Antibody Fv design against a Mumia Mce-associated membrane protein

The starting design is an antibody Fv that sits across a helix and a set of strands on an Mce-associated membrane protein from Mumia, possibly a single domain of it. All structures and outcomes here are model predictions, unverified by experiment.

Target: MTLIAWLLAVLGILQTADAAPWPERLAELDAARGRAFVQADASLLDRVYVAGSTERRADARLLRRYRDRDLELDQVRLEVRSVVVERRGDRTTVLRVVDRLAPVRVRSPGGRWTTLPADAPTERRVALRRTARGWRIAAIERLAG

Starting design: VH: EVQLVESGGGLIQPGGSLRLSCAASGLTLGDNDISWVRQAPGKGLEWVSVILVDGDTNYADSVKGRFTISRDNSKNTLYLQMNSLRAEDTAVYYCARVSILFHSWGQGTLVTVSS VL: DIQMTQSPSSLSASVGDRVTITCQASQDIDSNLNWYQQKPGKAPKLLIYDASLLQTGVPSRFSGSGSGTDFTFTISSLQPEDIATYYCQQSDPNRWTFGQGTRLEIK

Computed backbone of the complex, before any changes:
Amino acid sequence: MTLIAWLLAVLGILQTADAAPWPERLAELDAARGRAFVQADASLLDRVYVAGSTERRADARLLRRYRDRDLELDQVRLEVRSVVVERRGDRTTVLRVVDRLAPVRVRSPGGRWTTLPADAPTERRVALRRTARGWRIAAIERLAG
Amino acid sequence: EVQLVESGGGLIQPGGSLRLSCAASGLTLGDNDISWVRQAPGKGLEWVSVILVDGDTNYADSVKGRFTISRDNSKNTLYLQMNSLRAEDTAVYYCARVSILFHSWGQGTLVTVSS
Amino acid sequence: DIQMTQSPSSLSASVGDRVTITCQASQDIDSNLNWYQQKPGKAPKLLIYDASLLQTGVPSRFSGSGSGTDFTFTISSLQPEDIATYYCQQSDPNRWTFGQGTRLEIK
């Protein structure tokens, strides 16, 4: 599936309700995560993660490191290649996801934008949990590659 | 593969001190919440302490003020400093990382507090 | 602290029996509950996470259910190798609490 076809499916051209499939849910969460880093606003991570999760705390720490160094980020997003449901419970779904971080740009105050290399695609296990405010990431495991 | 290996257990008199270590491989301790859990001989599991990814710590009431959890990210090693040891601190001590997706327990190190 | 009350404290059953162990939390813990098996001299082994999800490599005769305060762990057909002590655990990242354990024996 091409990136363009994926983006069209994520936009939900035919949908009127909250019945988006898992790739669209992941894309929404990734967009929220990207905004948190671009805007340097850790509170936006509450739209991404279950409260108190290790992953939320790790991202908040990383965001503080960029903020403390006055580093600006741009184009923070994942390119998703595949999504497969591994396990499904009443409130938790585990997905196997193959994705990569698209090239990110970073700069220091008064500096030039530096483009970081794109990562190779890797496989991850992603646990999503249903909350009163929608689905959130509860945990991520990177699979050995 | 993730491995957690505890060390530093032994025989110590009441009132003594001991430092346990938990060496990690296959994971970065600074990116994870890691706990100490103990089990007295013939008894159940008892959570002892946690260090969170942001550096915050928490302790069971039974050890608060006597035990200190810490980590050294350059050595990828977790520590439990145990002071003012009591006979009831006799246990196997495990380091453990448990999340919704994965969990790892060490094999434990025995601490015996006896006169 | 969240107290976890596990019942029964010990249990004897025959091979092939259905075995049920319960765990009650003193307050709502949603589905943040794990079940462990522990054999003498070994570290605990996770069987069930998030109340109902089976850990990879765990036989399908093991299952878990519940949410809120009341949780159930089931072995659908007891096997000789299932002799162990079983623990429930609430998994709040700030402070874990374990049940007292259930010693399971074959009669």

Binder residues carry H: or L: for heavy or light chain, and target residues have no prefix. Numbering is sequential along each chain, not by an antibody scheme.

CDR-H1 and CDR-H2 meet the helix at T54, R57, A58 and R61. CDR-H3 lays H:I100 and H:L101 on the strands around A127 and A139. The light chain reaches R87, R91, T92 and R129, with salt bridges from L:D30 to R91 and L:D50 to R129. Each trial is made on the baseline, the best design so far, and compared with it.

Trial 1, L:S31->K/L:L53->T, ranks far lower, with no reliable pose. In the baseline, L:S31 grazes R91 and R129, and L:L53 rests on T92. Lysine may be repelled by the arginines, and threonine offers less nonpolar surface, but the two effects cannot be separated.

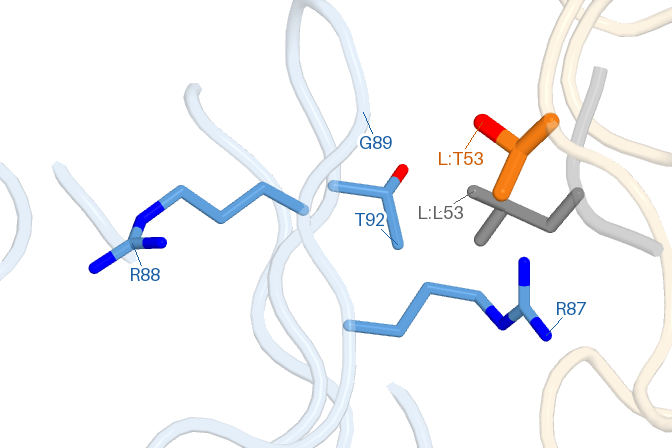
L:L53->T beside target R87, R88, G89 and T92, with the old side chain gray, the new one orange and target residues blue. Dashes in these pictures mark polar contacts in a single prediction; the text goes by what most predictions agree on, which may be fewer bonds.

Trial 2, L:L53->F/L:N94->S, outperforms the baseline in silico and replaces it. In CDR-L2, phenylalanine keeps leucine's contact with T92 and extends to R87 and G89. A flat ring plausibly suits the backbone left exposed at a glycine. L:N94 in CDR-L3 has no stable contact and serine only brushes R57, so the ring is the likelier cause, though it is not isolated.

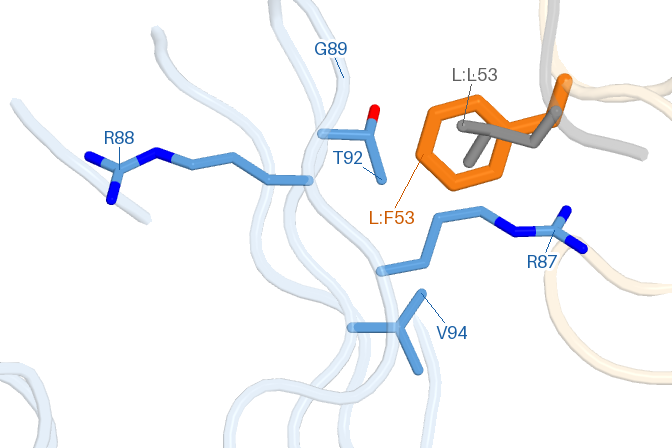
L:L53->F with target R87, G89, T92 and V94.

With H:L52->Q in trial 3, predicted affinity increases, and the substitution is kept. Both side chains lie against R57, but the neighboring CDR-H2 residues change: H:D54 and H:D56 now form salt bridges to that arginine, and H:D56 also packs against it. A polar amide may accommodate this charged cluster better than leucine does.

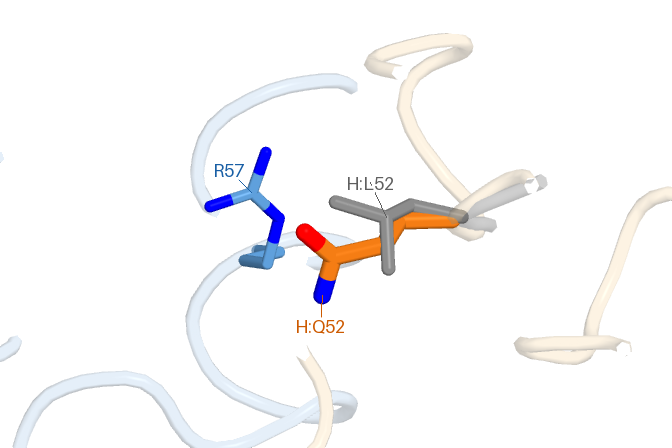
H:L52->Q next to target R57.

Trial 4, H:V53->S, underperforms by a wide margin in silico. Valine fits against T54, R57 and A58 while its backbone hydrogen-bonds to R61. Serine trades all this for a hydrogen bond to R57. That arginine gains a salt bridge with H:D33 but loses the one with H:D54, and H:D33 stops packing on T54. Valine's nonpolar branches appear to seat the loop on the helix.

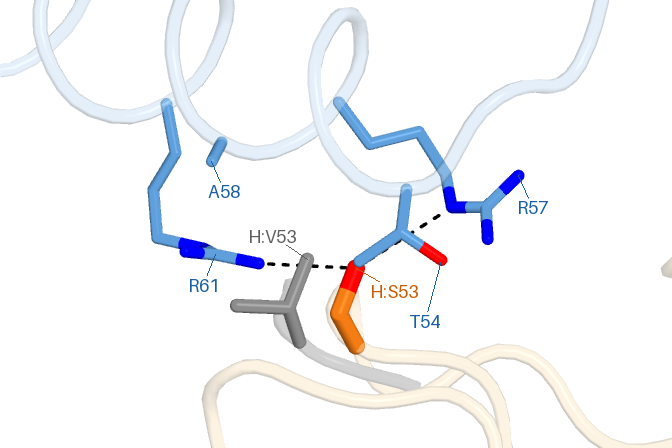
H:V53->S among target T54, R57, A58 and R61.

In trial 5, H:L101->I ranks lower. Leucine at this CDR-H3 position lies on V94, R125, A127, A139, I140 and E141, with a backbone hydrogen bond to R125. Isoleucine keeps these except V94. H:I100 picks up A138, and H:D56 stops packing on R57. Branching nearer the backbone probably leaves isoleucine short of V94, suggesting that shape matters as well as hydrophobicity.

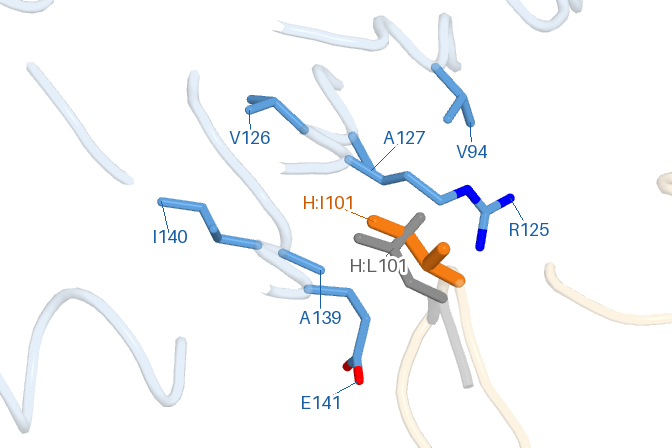
H:L101->I with target V94, R125, A127, A139, I140 and E141.

Predicted affinity decreases sharply in trial 6, H:D33->M/L:N32->D. In CDR-H1, aspartate hydrogen-bonds to T54 and sits snugly against it, whereas methionine hardly meets it. In CDR-L1, the hydrogen bond from L:N32 to R129 becomes a salt bridge. Losing the polar partner of T54 is a plausible cause, although the new acid might also crowd L:D50, which already pairs with R129.

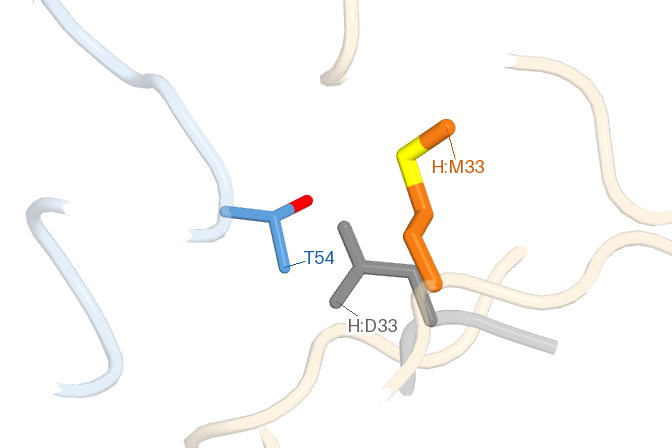
H:D33->M beside target T54.

Trial 7, L:D30->M/L:P93->Q, underperforms in silico. Methionine gives up the CDR-L1 salt bridge to R91 and only skims R91 and R129. Glutamine loses proline's faint contact with G52 and T54. The missing charge is the more evident cost, but removing proline may also loosen CDR-L3.

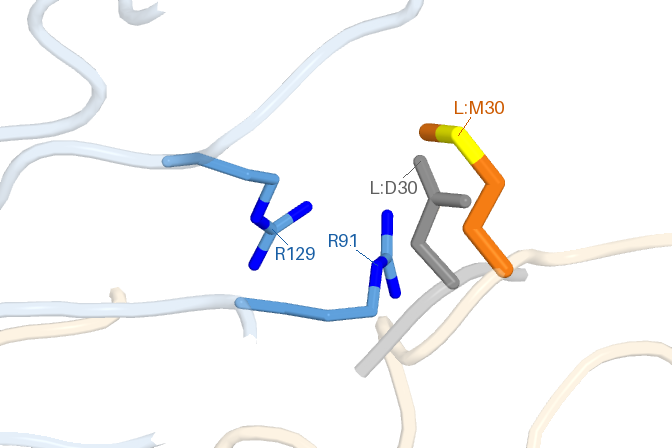
L:D30->M near target R91 and R129.

Trial 8, H:I100->M/H:L101->T, ranks much lower, and the model cannot place the Fv confidently. The original pair covers the nonpolar patch around A127 and A139. Threonine is shorter and more polar than leucine, and methionine more flexible than isoleucine, so either could spoil that fit.

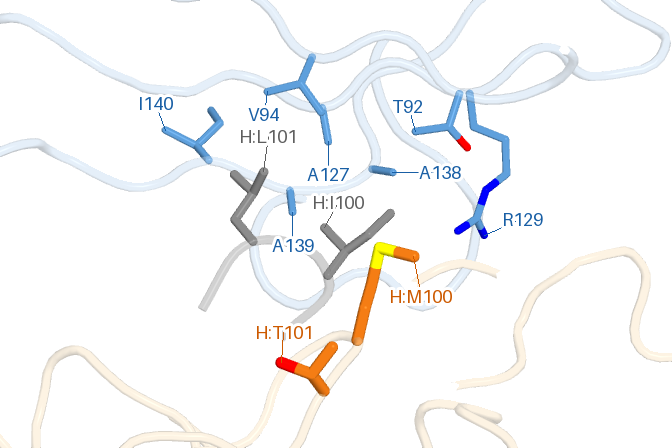
H:I100->M/H:L101->T laid onto the baseline pose, with target V94, A127, A139 and I140.

For L:N32->E/L:F53->H in trial 9, predicted affinity decreases steeply, and the pose is uncertain. Glutamate could pair with R129, but may be too long for the place where asparagine hydrogen-bonds. Histidine offers G89 and T92 a smaller, more polar ring than phenylalanine. Neither can be singled out.

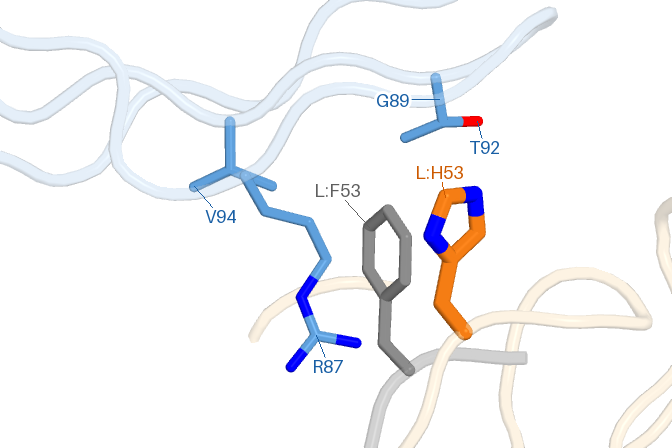
L:F53->H with target R87, G89, T92 and V94.

Trial 10, L:F53->G, ranks far below the baseline and yields no dependable pose. Glycine removes the ring that covers G89 and T92 and makes the backbone more flexible. As a lone substitution, it supports the inference that this position needs a substantial side chain.

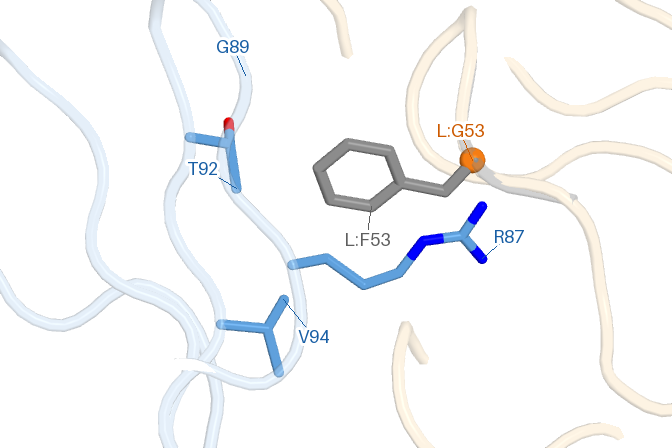
L:F53->G laid onto the baseline pose, near target R87, G89, T92 and V94.

Trial 11, H:D33->H/L:Y49->W, strongly underperforms in silico, without a settled binding mode. Histidine replaces the compact acid bonded to T54, while tryptophan enlarges a framework residue that just reaches R87. Both substitutions tried at H:33 fare poorly, consistent with a preference for aspartate, but each comes with another change.

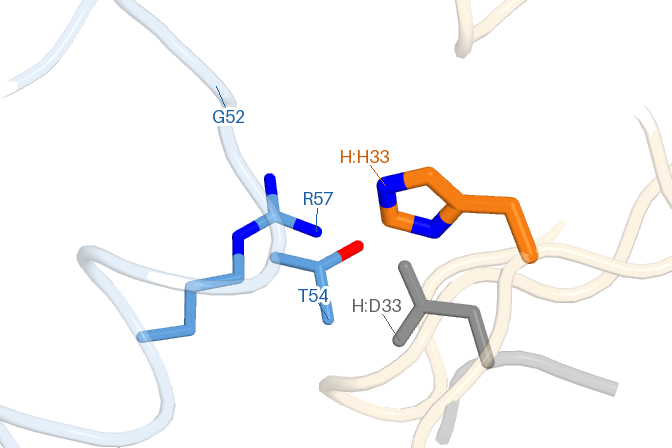
H:D33->H near target G52, T54 and R57.

H:D54->N, in trial 12, ranks far lower, and no trustworthy pose emerges. Aspartate lies against R57 and R61 and forms a salt bridge with R57. Asparagine is almost the same size but neutral, which points to the negative charge as important between these arginines.

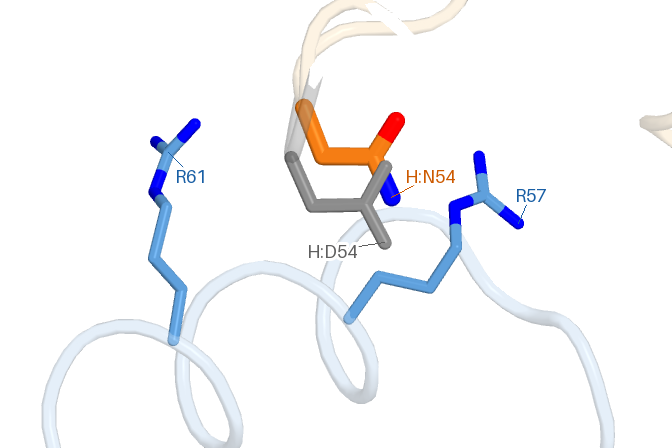
H:D54->N beside target R57 and R61.

In trial 13, H:L101->Y/L:L54->S, predicted affinity decreases greatly, leaving the placement unresolved. Tyrosine may be too bulky for leucine's site between V94 and I140. L:L54 binds R87 through its backbone, which serine could also do, though the loop might shift. Suspicion falls mainly on tyrosine, without a separate test.

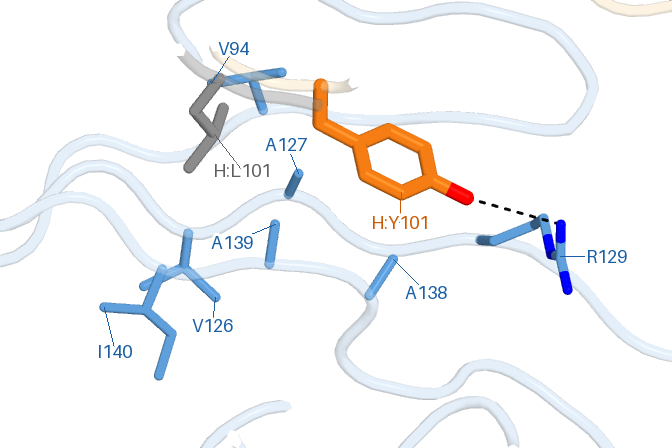
H:L101->Y among target V94, A127, A139 and I140.

Trial 14, H:G30->R/H:V98->Y, ranks higher and becomes the baseline. Arginine in CDR-H1, like glycine before it, only grazes R61, and neither valine nor tyrosine in CDR-H3 has a lasting target contact. Elsewhere, L:D30 gains a salt bridge to R129. H:D56 stops packing on R57, as it does in several lower-ranked trials, so that contact seems dispensable. The substituted residues' own contacts do not explain the gain, and an indirect effect on loop shape is only a possibility.

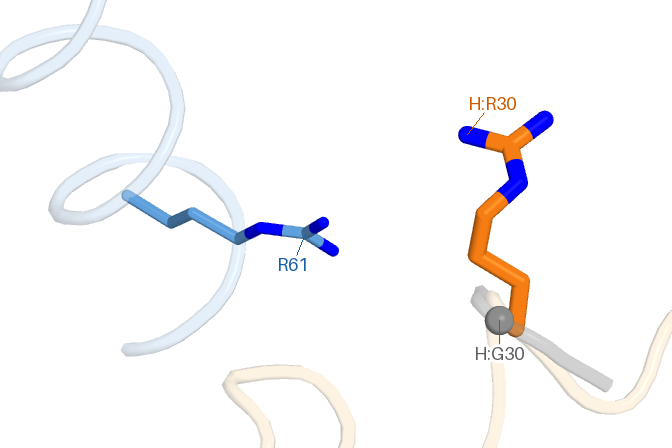
H:G30->R near target R61.

Trial 15, H:I100->P, underperforms heavily in silico, and the pose becomes unreliable. Isoleucine rests on T92 and A127 in this baseline. Proline has less reach and constrains the backbone, so it may both lose that packing and displace the adjacent H:L101.

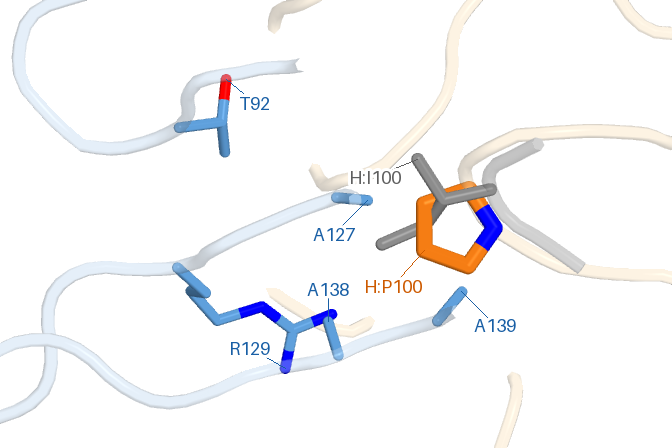
H:I100->P with target T92, A127, R129 and A139.

Trial 16, H:D54->E/L:S52->D, ranks much lower. Glutamate retains the packing and salt bridge with R57, and H:D33 gains a bridge to it. However, H:Q52 loses a hydrogen bond to R57, H:V53 no longer packs on it, and H:D33 loosens against T54. In CDR-L2, a serine with no regular contact becomes an acid close to target D90. The longer glutamate may disturb the helix contacts, charge repulsion may hurt, or both.

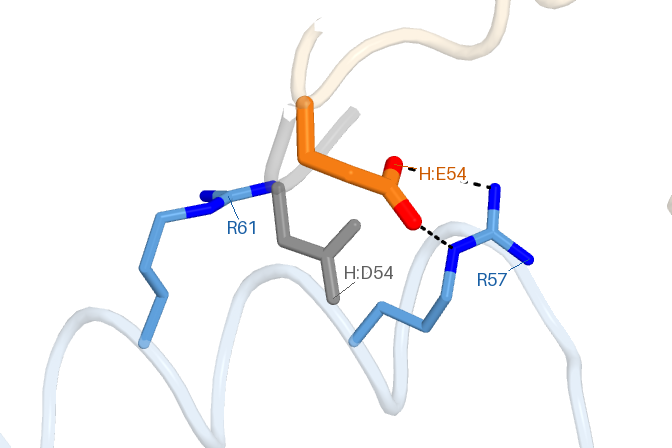
H:D54->E beside target R57 and R61.

The best design is the one from trial 14, carrying H:G30->R/H:L52->Q/H:V98->Y/L:L53->F/L:N94->S. It ranks far higher than the start and has a confidently predicted interface.

Final design: VH: EVQLVESGGGLIQPGGSLRLSCAASGLTLRDNDISWVRQAPGKGLEWVSVIQVDGDTNYADSVKGRFTISRDNSKNTLYLQMNSLRAEDTAVYYCARYSILFHSWGQGTLVTVSS VL: DIQMTQSPSSLSASVGDRVTITCQASQDIDSNLNWYQQKPGKAPKLLIYDASFLQTGVPSRFSGSGSGTDFTFTISSLQPEDIATYYCQQSDPSRWTFGQGTRLEIK

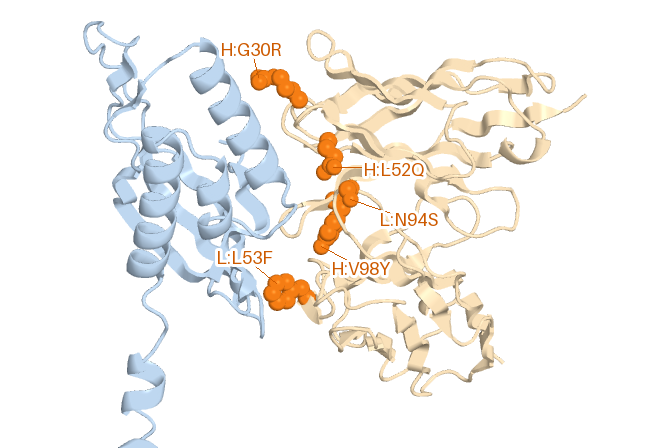
The final complex, with the target pale blue, the binder pale orange and side chains that differ from the start as orange spheres.

The predictions favor nonpolar packing on the strands, flanked by acids that meet the target's arginines. CDR-H3 does best with leucine at H:101, reaching V94, and isoleucine at H:100 over A127. On the helix, they favor valine at H:53, glutamine at H:52 and aspartate at H:54 around R57, supported by H:D56 and by H:D33 bonding to T54. The light chain does best with a large hydrophobic residue such as phenylalanine at L:53 over G89 and T92, with L:D30, L:N32 and L:D50 serving R91 and R129. H:R30, H:Y98 and L:S94 belong to the best design, but their individual value is unknown.

The clearest things to avoid are isoleucine at H:101, proline at H:100, serine at H:53, glycine at L:53 and loss of charge at H:54. Paired substitutions also caution against lysine at L:31, replacing H:D33 or L:D30, and adding an acid near D90. Extra negative charge is not automatically favored on this arginine-rich surface, since both variants with an acid at L:32 rank far lower.